Editing a nanobody against Cas2

The target is the CRISPR-associated endonuclease Cas2 from Candidatus Nomurabacteria: MKQPYWERATFTELIISHLLSCKSKSLQTKILRNLVEGRDKQKKQAFSQSLYRLKKQGFIKLIKDDIVLDHKKYINAKSTSTYFKKEENTDGVMVMFDIPEEKRKIRDWLRKQLKLWGFIMIQQSVWFGKGKLTDNFKNHLELLGIKKNIKIFSAVKIKI

The starting binder is a nanobody: QVQLVETGGGLVQAGGSLRLSCAASGNIDRIVKMGWFRQAPGKQRELVAAINSYGSTYYADSVKGRFTISRDNTKGSVYLQMNSLKPEDTAVYYCAAKVLLLGGRVKDYWGRGTQVTVSS

The predicted pose of the binder on its target:
């Protein structure tokens, strides 16, 4: 296949997409298996392995015979894999911004993202979090026209 | 059913930047992943960048470090920031969505495309 990333939907992608398409964000395991595997019995192992990985990572829960999407973890992982990678045992990142009032909606979006990533507010418009901001995030700031309004520093917590 | 509308194409000098946007409507909760393809005259359509519903990304080698795909979780919109543009990037750019159908099959939906022209 010339474009394998595009041509295939992975079992992980299908599991998540089926759960997202439901109002309850849940499906019976038997129903979800049939939807993802179809009739191919050799795919049985791949579905179970994908389900196990999603459960271990916290994206889903098994409650009785149902598979339930953890929507909050799904949203947080999406942000982390695109813009921020959380790293517990590393130097921190400090984000400082001075976004003008006419771009209030962008400023509010940024605050919501920092909060979702687990940053703590040191003081107004100064946030600290453990991990790495990706190039995708930095390029997105340019897309929003606020790259020059933001200063990003590596920070080391100093014990008193 | 999903409809895709691209905006942001145009003419730009080499070294310049453009931002493409794609707005999805319809059954957007069933979108498995979205991407940008491009087709230059006399060439096959190629995948440029893609992003799935939980933020995993793909980039063609020819655009890594220059192009950035992003997605608005609440709107089903996808964006392509194109920096350091080269004449070789000249093409029609198509937004695509892979959509989960009832019964578990997937189907691709395509936008009409937007022209990007990079002059030397």
């Amino acid at each position: 296949m010339k474009q394998p990333y595009w041509e295939r939907a992975t079992f992980t992608e299908l599991i998540i997409s089926h759960l997202l398409s439901c109002k309850s964000k849940s499906l019976q395991t038997k129903i979800l298996r049939n939807l993802v595997e179809g009739r191919d019995k050799q795919k049985k192992q791949a579905f179970s392995q994908s389900l196990y990985r999603l459960k271990k990572q916290g994206f889903i829960k098994l409650i009785k015979d149902d598979i339930v999407l953890d929507h909050k973890k799904y949203i947080n992982a999406k942000s982390t894999s695109t813009y921020f990678k959380k790293e517990e045992n590393t130097d921190g990142v400090m984000v400082m911004f001075d976004i003008p009032e006419e771009k209030r909606k962008i400023r509010d979006w940024l605050r919501k993202q920092l909060k979702l990533w687990g940053f703590i507010m040191i003081q107004q418009s100064v946030w600290f979090g453990k991990g790495k901001l990706t190039d995708n995030f930095k390029n997105h700031l340019e897309l929003l026209g606020i790259k020059k309004n933001i200063k990003i520093f590596s920070a080391v917590k100093i014990k008193i | 059913q999903v409809q895709l509308v691209e905006t942001g194409g145009g003419l730009v000098q080499a070294g310049g930047s453009l931002r493409l946007s794609c707005a999805a409507s319809g059954n957007i909760d069933r979108i498995v992943k979205m991407g940008w393809f491009r087709q230059a005259p006399g060439k096959q359509r190629e995948l440029v960048a893609a992003i799935n519903s939980y933020g995993s990304t793909y980039y063609a080698d020819s655009v890594k470090g220059r192009f950035t795909i992003s997605r608005d979780n609440t709107k089903g919109s996808v964006y392509l920031q194109m920096n350091s543009l080269k004449p070789e990037d000249t093409a029609v750019y198509y937004c695509a969505a892979k959509v989960l159908l009832l019964g578990g099959r997937v189907k691709d939906y395509w936008g009409r495309g937007t022209q990007v022209t990079v002059s030397s």

The site centers on the target's helical residues Tyr5, Trp6 and Glu13, and extends to Ser17, His18, Ser21, Tyr74 and Lys78. The nanobody meets it with its binding loops (CDR1, CDR2 and CDR3) and part of its framework. Numbering runs sequentially along each chain rather than following an antibody scheme. All structures and binding effects here are model predictions, not experimental findings. Each design is made from and compared with the current lead, initially the starting binder.

Design 1. Changing leucine 100 to lysine in CDR3 is predicted to impair binding. The leucine rests against the target's Ser17 and His18, whereas the lysine variant cannot be placed reliably. Putting a charge in this snug spot may be costly, but there are no new contacts to check.

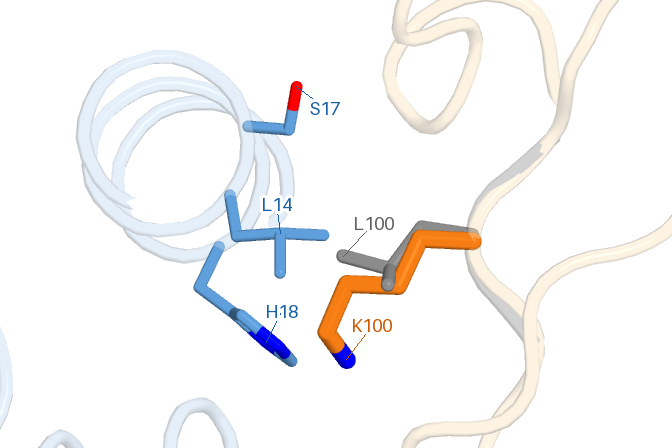
Leucine 100 to lysine, overlaid on the earlier pose, with the old side chain gray, the new one orange and target Leu14, Ser17 and His18 blue. In every panel, a dashed line is a polar contact in that particular model; the text follows the consensus of the predictions, so the two can differ.

Design 2. With aspartate 29 to asparagine in CDR1 and serine 53 to asparagine in CDR2, computed binding goes up. Asp29 only grazes the target, while neutral Asn29 settles against its Leu20. Position 53 trades backbone hydrogen bonds with target Tyr74 and Lys78 for one to Glu13's backbone, plus contact with Ile16. The binder also shifts, and neither edit can be credited alone. This becomes the current lead.

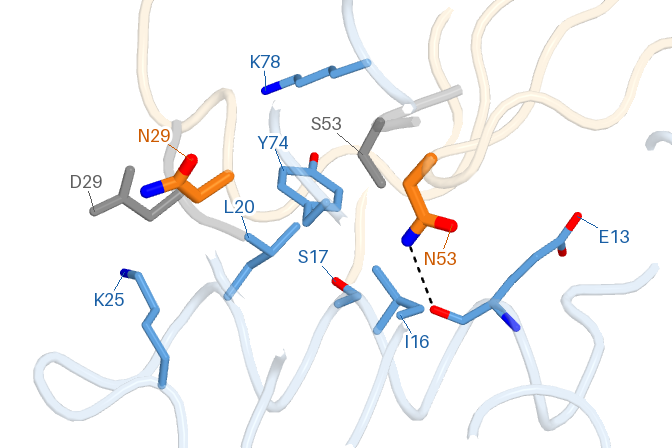
Aspartate 29 to asparagine and serine 53 to asparagine, with target Glu13, Ile16, Leu20, Tyr74 and Lys78.

Design 3. Aspartate 108 to alanine in CDR3 leaves predicted binding about the same. The aspartate touches and hydrogen-bonds to target Trp6, while alanine makes no lasting contact. That bond therefore looks dispensable, and the current lead stays.

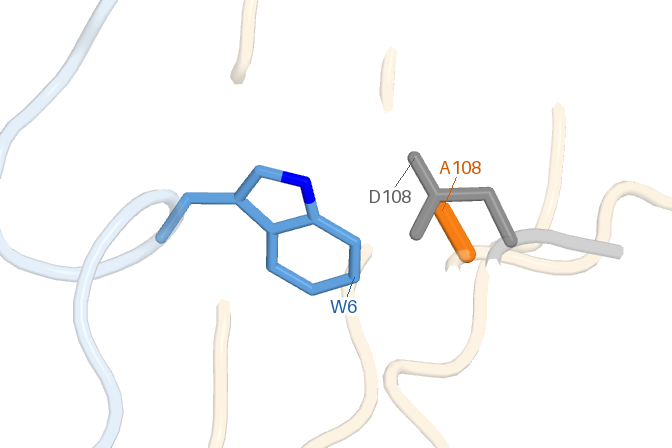
Aspartate 108 to alanine, beside target Trp6.

Design 4. Leucine 100 to isoleucine is expected neither to help nor to hurt. Contact moves from target Ser17 and His18 to Leu14, and binder Arg30 loses its hydrogen bond to Ser21 as backbone bonds form elsewhere. A similarly sized hydrophobic residue seems to serve equally well. The edit is not kept.

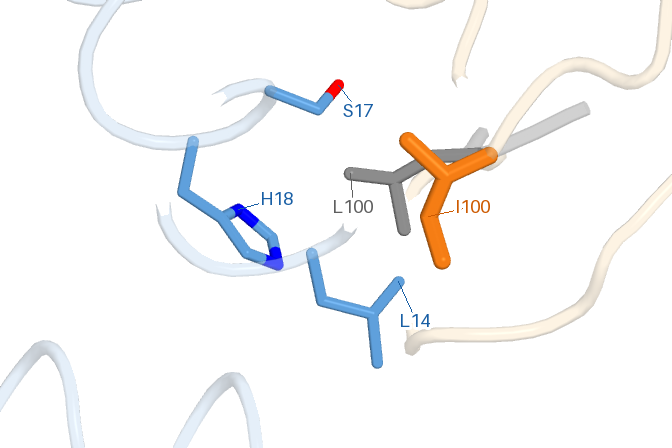
Leucine 100 to isoleucine, with target Leu14, Ser17 and His18.

Design 5. Combining tyrosine 58 to methionine in CDR2 with alanine 96 to tryptophan in CDR3 is expected to give a weaker binder. Met58 still touches target Gln3 and reaches Trp6, but loses tyrosine's hydrogen bond to Gln3 and its contact with Tyr5. Trp96 lies against Glu7, whereas alanine sits against Trp6. The binder moves, and its Lys33 lets go of Tyr5. Either the lost ring or the added bulk could be responsible.

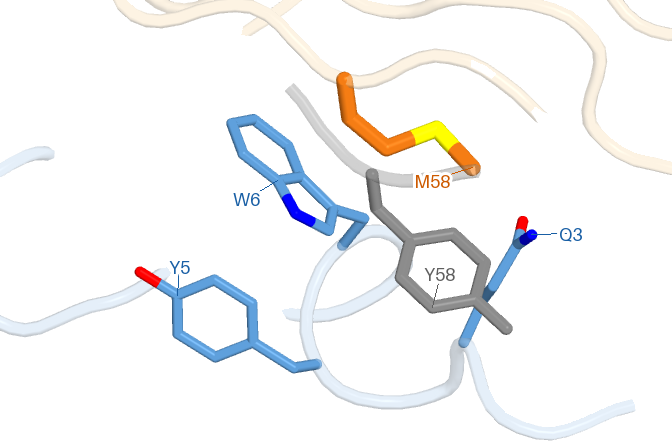
Tyrosine 58 to methionine, with target Gln3, Tyr5 and Trp6.

Design 6. Tyrosine 54 to threonine in CDR2 is predicted to improve binding. The tyrosine spans target Thr12, Glu13 and Phe59; threonine keeps only Phe59. Next door, however, binder Asn53 gains contact with Glu13 and hydrogen bonds to Ser17 and Tyr74. The smaller side chain probably lets the loop seat better. This design is now the current lead.

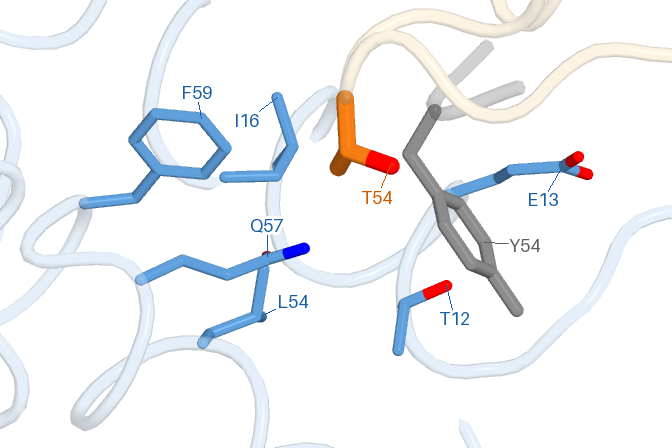
Tyrosine 54 to threonine, with target Thr12, Glu13, Ile16 and Phe59.

Design 7. Arginine 30 to serine in CDR1, together with leucine 100 to phenylalanine, is expected to hurt. Short Ser30 lacks arginine's hydrogen bond to target Ser21, while Phe100 touches Leu14 and His18 just as leucine now does. Binder Asn53 also loses its bond to Ser17. Design 4 gives up the Ser21 bond without a predicted cost, so that loss may not be the explanation, and the blame cannot be divided.

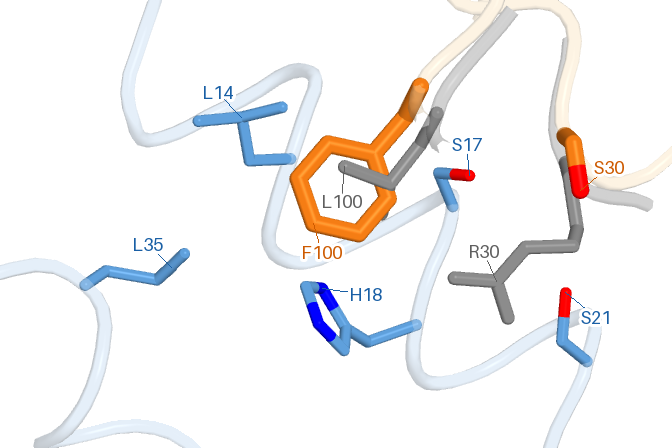
Arginine 30 to serine and leucine 100 to phenylalanine, with target Leu14, Ser17, His18 and Ser21.

Design 8. Given asparagine 29 to aspartate and threonine 54 to phenylalanine, the nanobody is predicted to bind more weakly. Asp29 only brushes target Leu20, and Phe54 leaves Phe59 for Thr12, Glu13 and Tyr74, the starting tyrosine's partners. The binder shifts, bringing its Arg71 near the target's likewise positive Lys78. This agrees with design 6 in suggesting that a ring at 54 seats the loop poorly, though the restored charge at 29 may contribute.

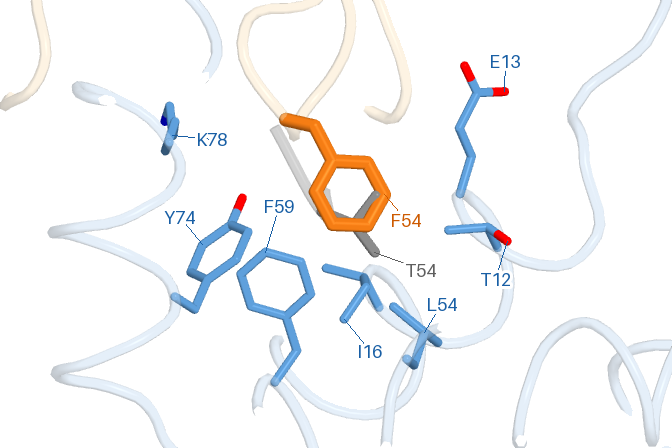
Threonine 54 to phenylalanine, with target Thr12, Glu13, Phe59 and Tyr74.

Design 9. Glycine 55 to glutamine and threonine 57 to histidine, both in CDR2, are expected to make a stronger binder. Glycine offers just a backbone hydrogen bond to target Thr80. Glutamine lies along Ala77, Lys78 and Ser79 and bonds to Ser79's backbone, a natural fit between a long polar side chain and a loop. His57 rests on Thr80, which threonine scarcely reaches. The pair is carried forward in the current lead.

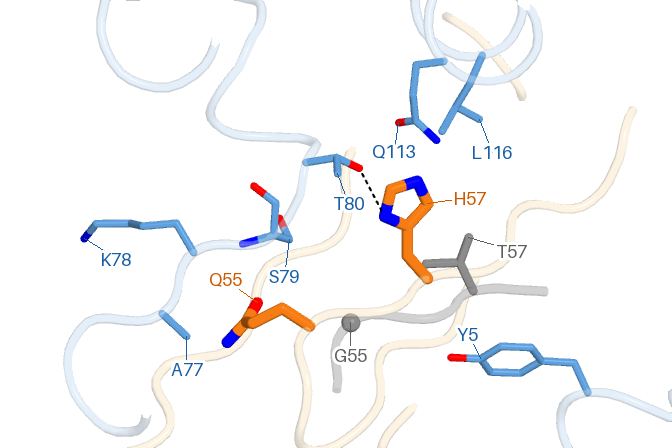
Glycine 55 to glutamine and threonine 57 to histidine, with target Ala77, Lys78, Ser79 and Thr80.

Design 10. After lysine 33 to tryptophan in CDR1 and alanine 50 to aspartate in CDR2, computed binding goes down sharply. Lys33 forms a salt bridge with target Glu13 and hydrogen-bonds to the backbone of Tyr5 and Arg8; both it and Ala50 sit against Tyr5 and Trp6. No dependable placement emerges for the variant. Losing that polar network or pressing a charge against aromatic rings could each explain the drop.

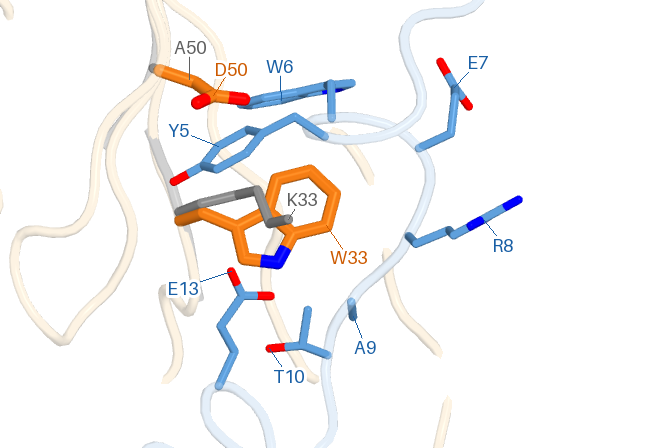
Lysine 33 to tryptophan and alanine 50 to aspartate, overlaid on the earlier pose, with target Tyr5, Trp6, Arg8 and Glu13.

Design 11. Tyrosine 58 to glutamate is predicted to impair binding severely. The tyrosine lies against target Gln3 and Tyr5, while glutamate holds on to neither. The binder repositions, and its Lys33 loses its hydrogen bonds to the backbone of Tyr5 and Arg8. Together with design 5, this suggests that the ring helps hold the whole arrangement in place.

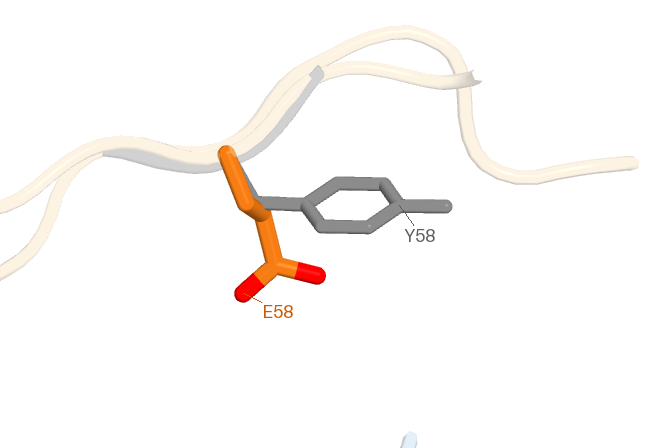
Tyrosine 58 to glutamate, with the old binder overlaid on the new pose and no target residue near enough to draw.

Design 12. Alanine 96 to valine makes no appreciable difference to computed binding. Both residues touch target Trp6, although binder Lys98 loses contact with Glu7. There seems to be room for a little more bulk, but no reward, so alanine stays.

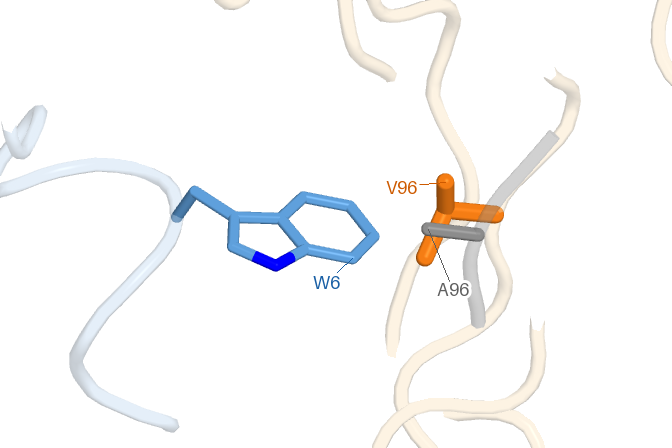
Alanine 96 to valine, beside target Trp6.

Design 13. With histidine 57 to leucine, predicted binding holds steady. Contact moves from target Thr80 to Thr82, suggesting that histidine's polar ring is not required. The current lead is unchanged.

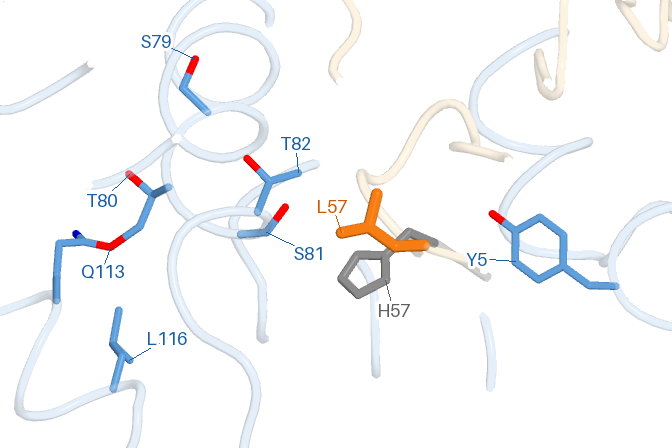
Histidine 57 to leucine, with target Thr80 and Thr82.

Design 14. Histidine 57 to alanine is expected to bind about as well as the current lead. Side-chain contact with target Thr80 gives way to a backbone hydrogen bond with Asn136. Binder Gln55 switches its hydrogen bond from Ser79 to Thr80, and Tyr58 releases Gln3. Since even alanine serves at 57, Gln55 is the likelier source of design 9's gain. The edit is not retained.

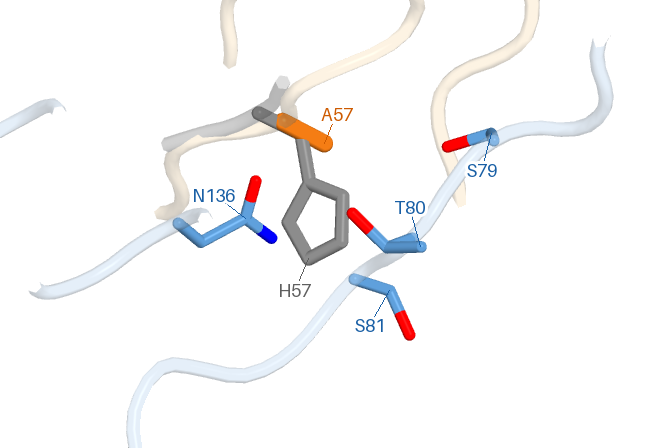
Histidine 57 to alanine, with the old binder overlaid on the new pose and target Ser79, Thr80 and Asn136.

Design 15. Glycine 35 to methionine in CDR1 is expected to hurt. Both residues only skim target Trp6, but the binder shifts: its Leu47 leaves Gln3, and its Gln55 and Ser56 lose hydrogen bonds to Ser79 and Tyr5. The added bulk may disturb the binding face while contributing little itself.

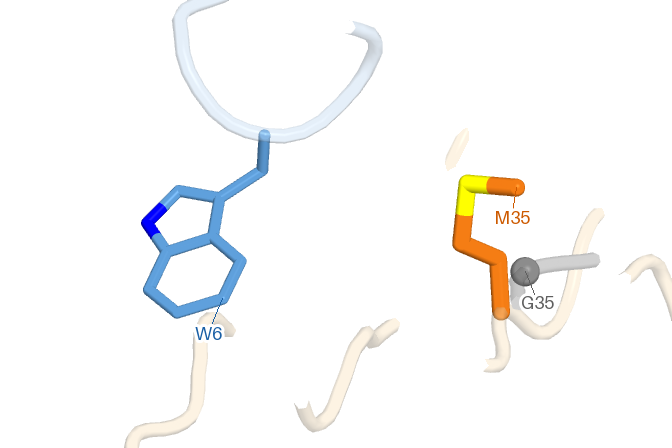
Glycine 35 to methionine, near target Trp6.

The best overall is design 9, carrying Asn29, Asn53, Thr54, Gln55 and His57. It is predicted to bind far more tightly than the starting nanobody, with a confidently modelled interface.

Its sequence is: QVQLVETGGGLVQAGGSLRLSCAASGNINRIVKMGWFRQAPGKQRELVAAINNTQSHYYADSVKGRFTISRDNTKGSVYLQMNSLKPEDTAVYYCAAKVLLLGGRVKDYWGRGTQVTVSS

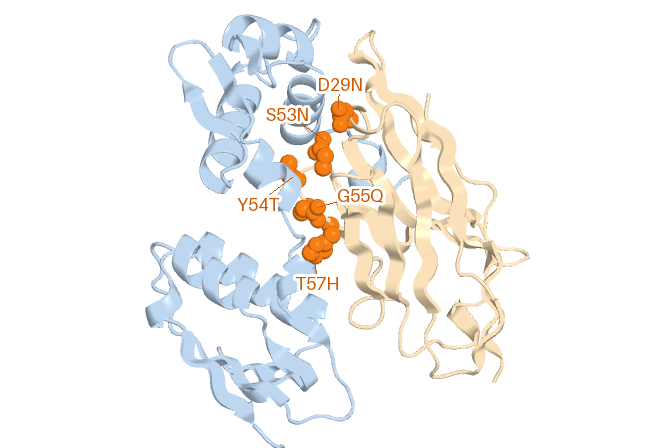
The final complex, with the target pale blue, the binder pale orange and side chains that differ from the start as orange spheres.

The predictions favor a binder that encloses the target's Tyr5 and Trp6 while pairing a positive charge with Glu13. Binder Phe37, Leu47, Ala50, Ala96 and Lys98 surround Trp6, Lys33 supplies the charge, and aromatic Tyr58 covers Tyr5. Several of these are never edited alone, so their roles are inferred from contacts.

In CDR2, the predictions favor a small residue at 54 against target Ile16 and Phe59, with amides at 53 for Glu13 and Ser17 and at 55 for the Ala77–Ser79 loop. Neutral Asn29 beside target Leu20 accompanies a gain, and leucine or isoleucine suits position 100 near Leu14. Position 57 is tolerant, and 108 accepts alanine.

They disfavor glutamate at 58, lysine at 100, an aromatic ring at 54 and methionine at 35. The paired edits to Trp33 with Asp50, Met58 with Trp96, and Ser30 with Phe100 are also predicted to weaken binding, though which partner matters remains unresolved.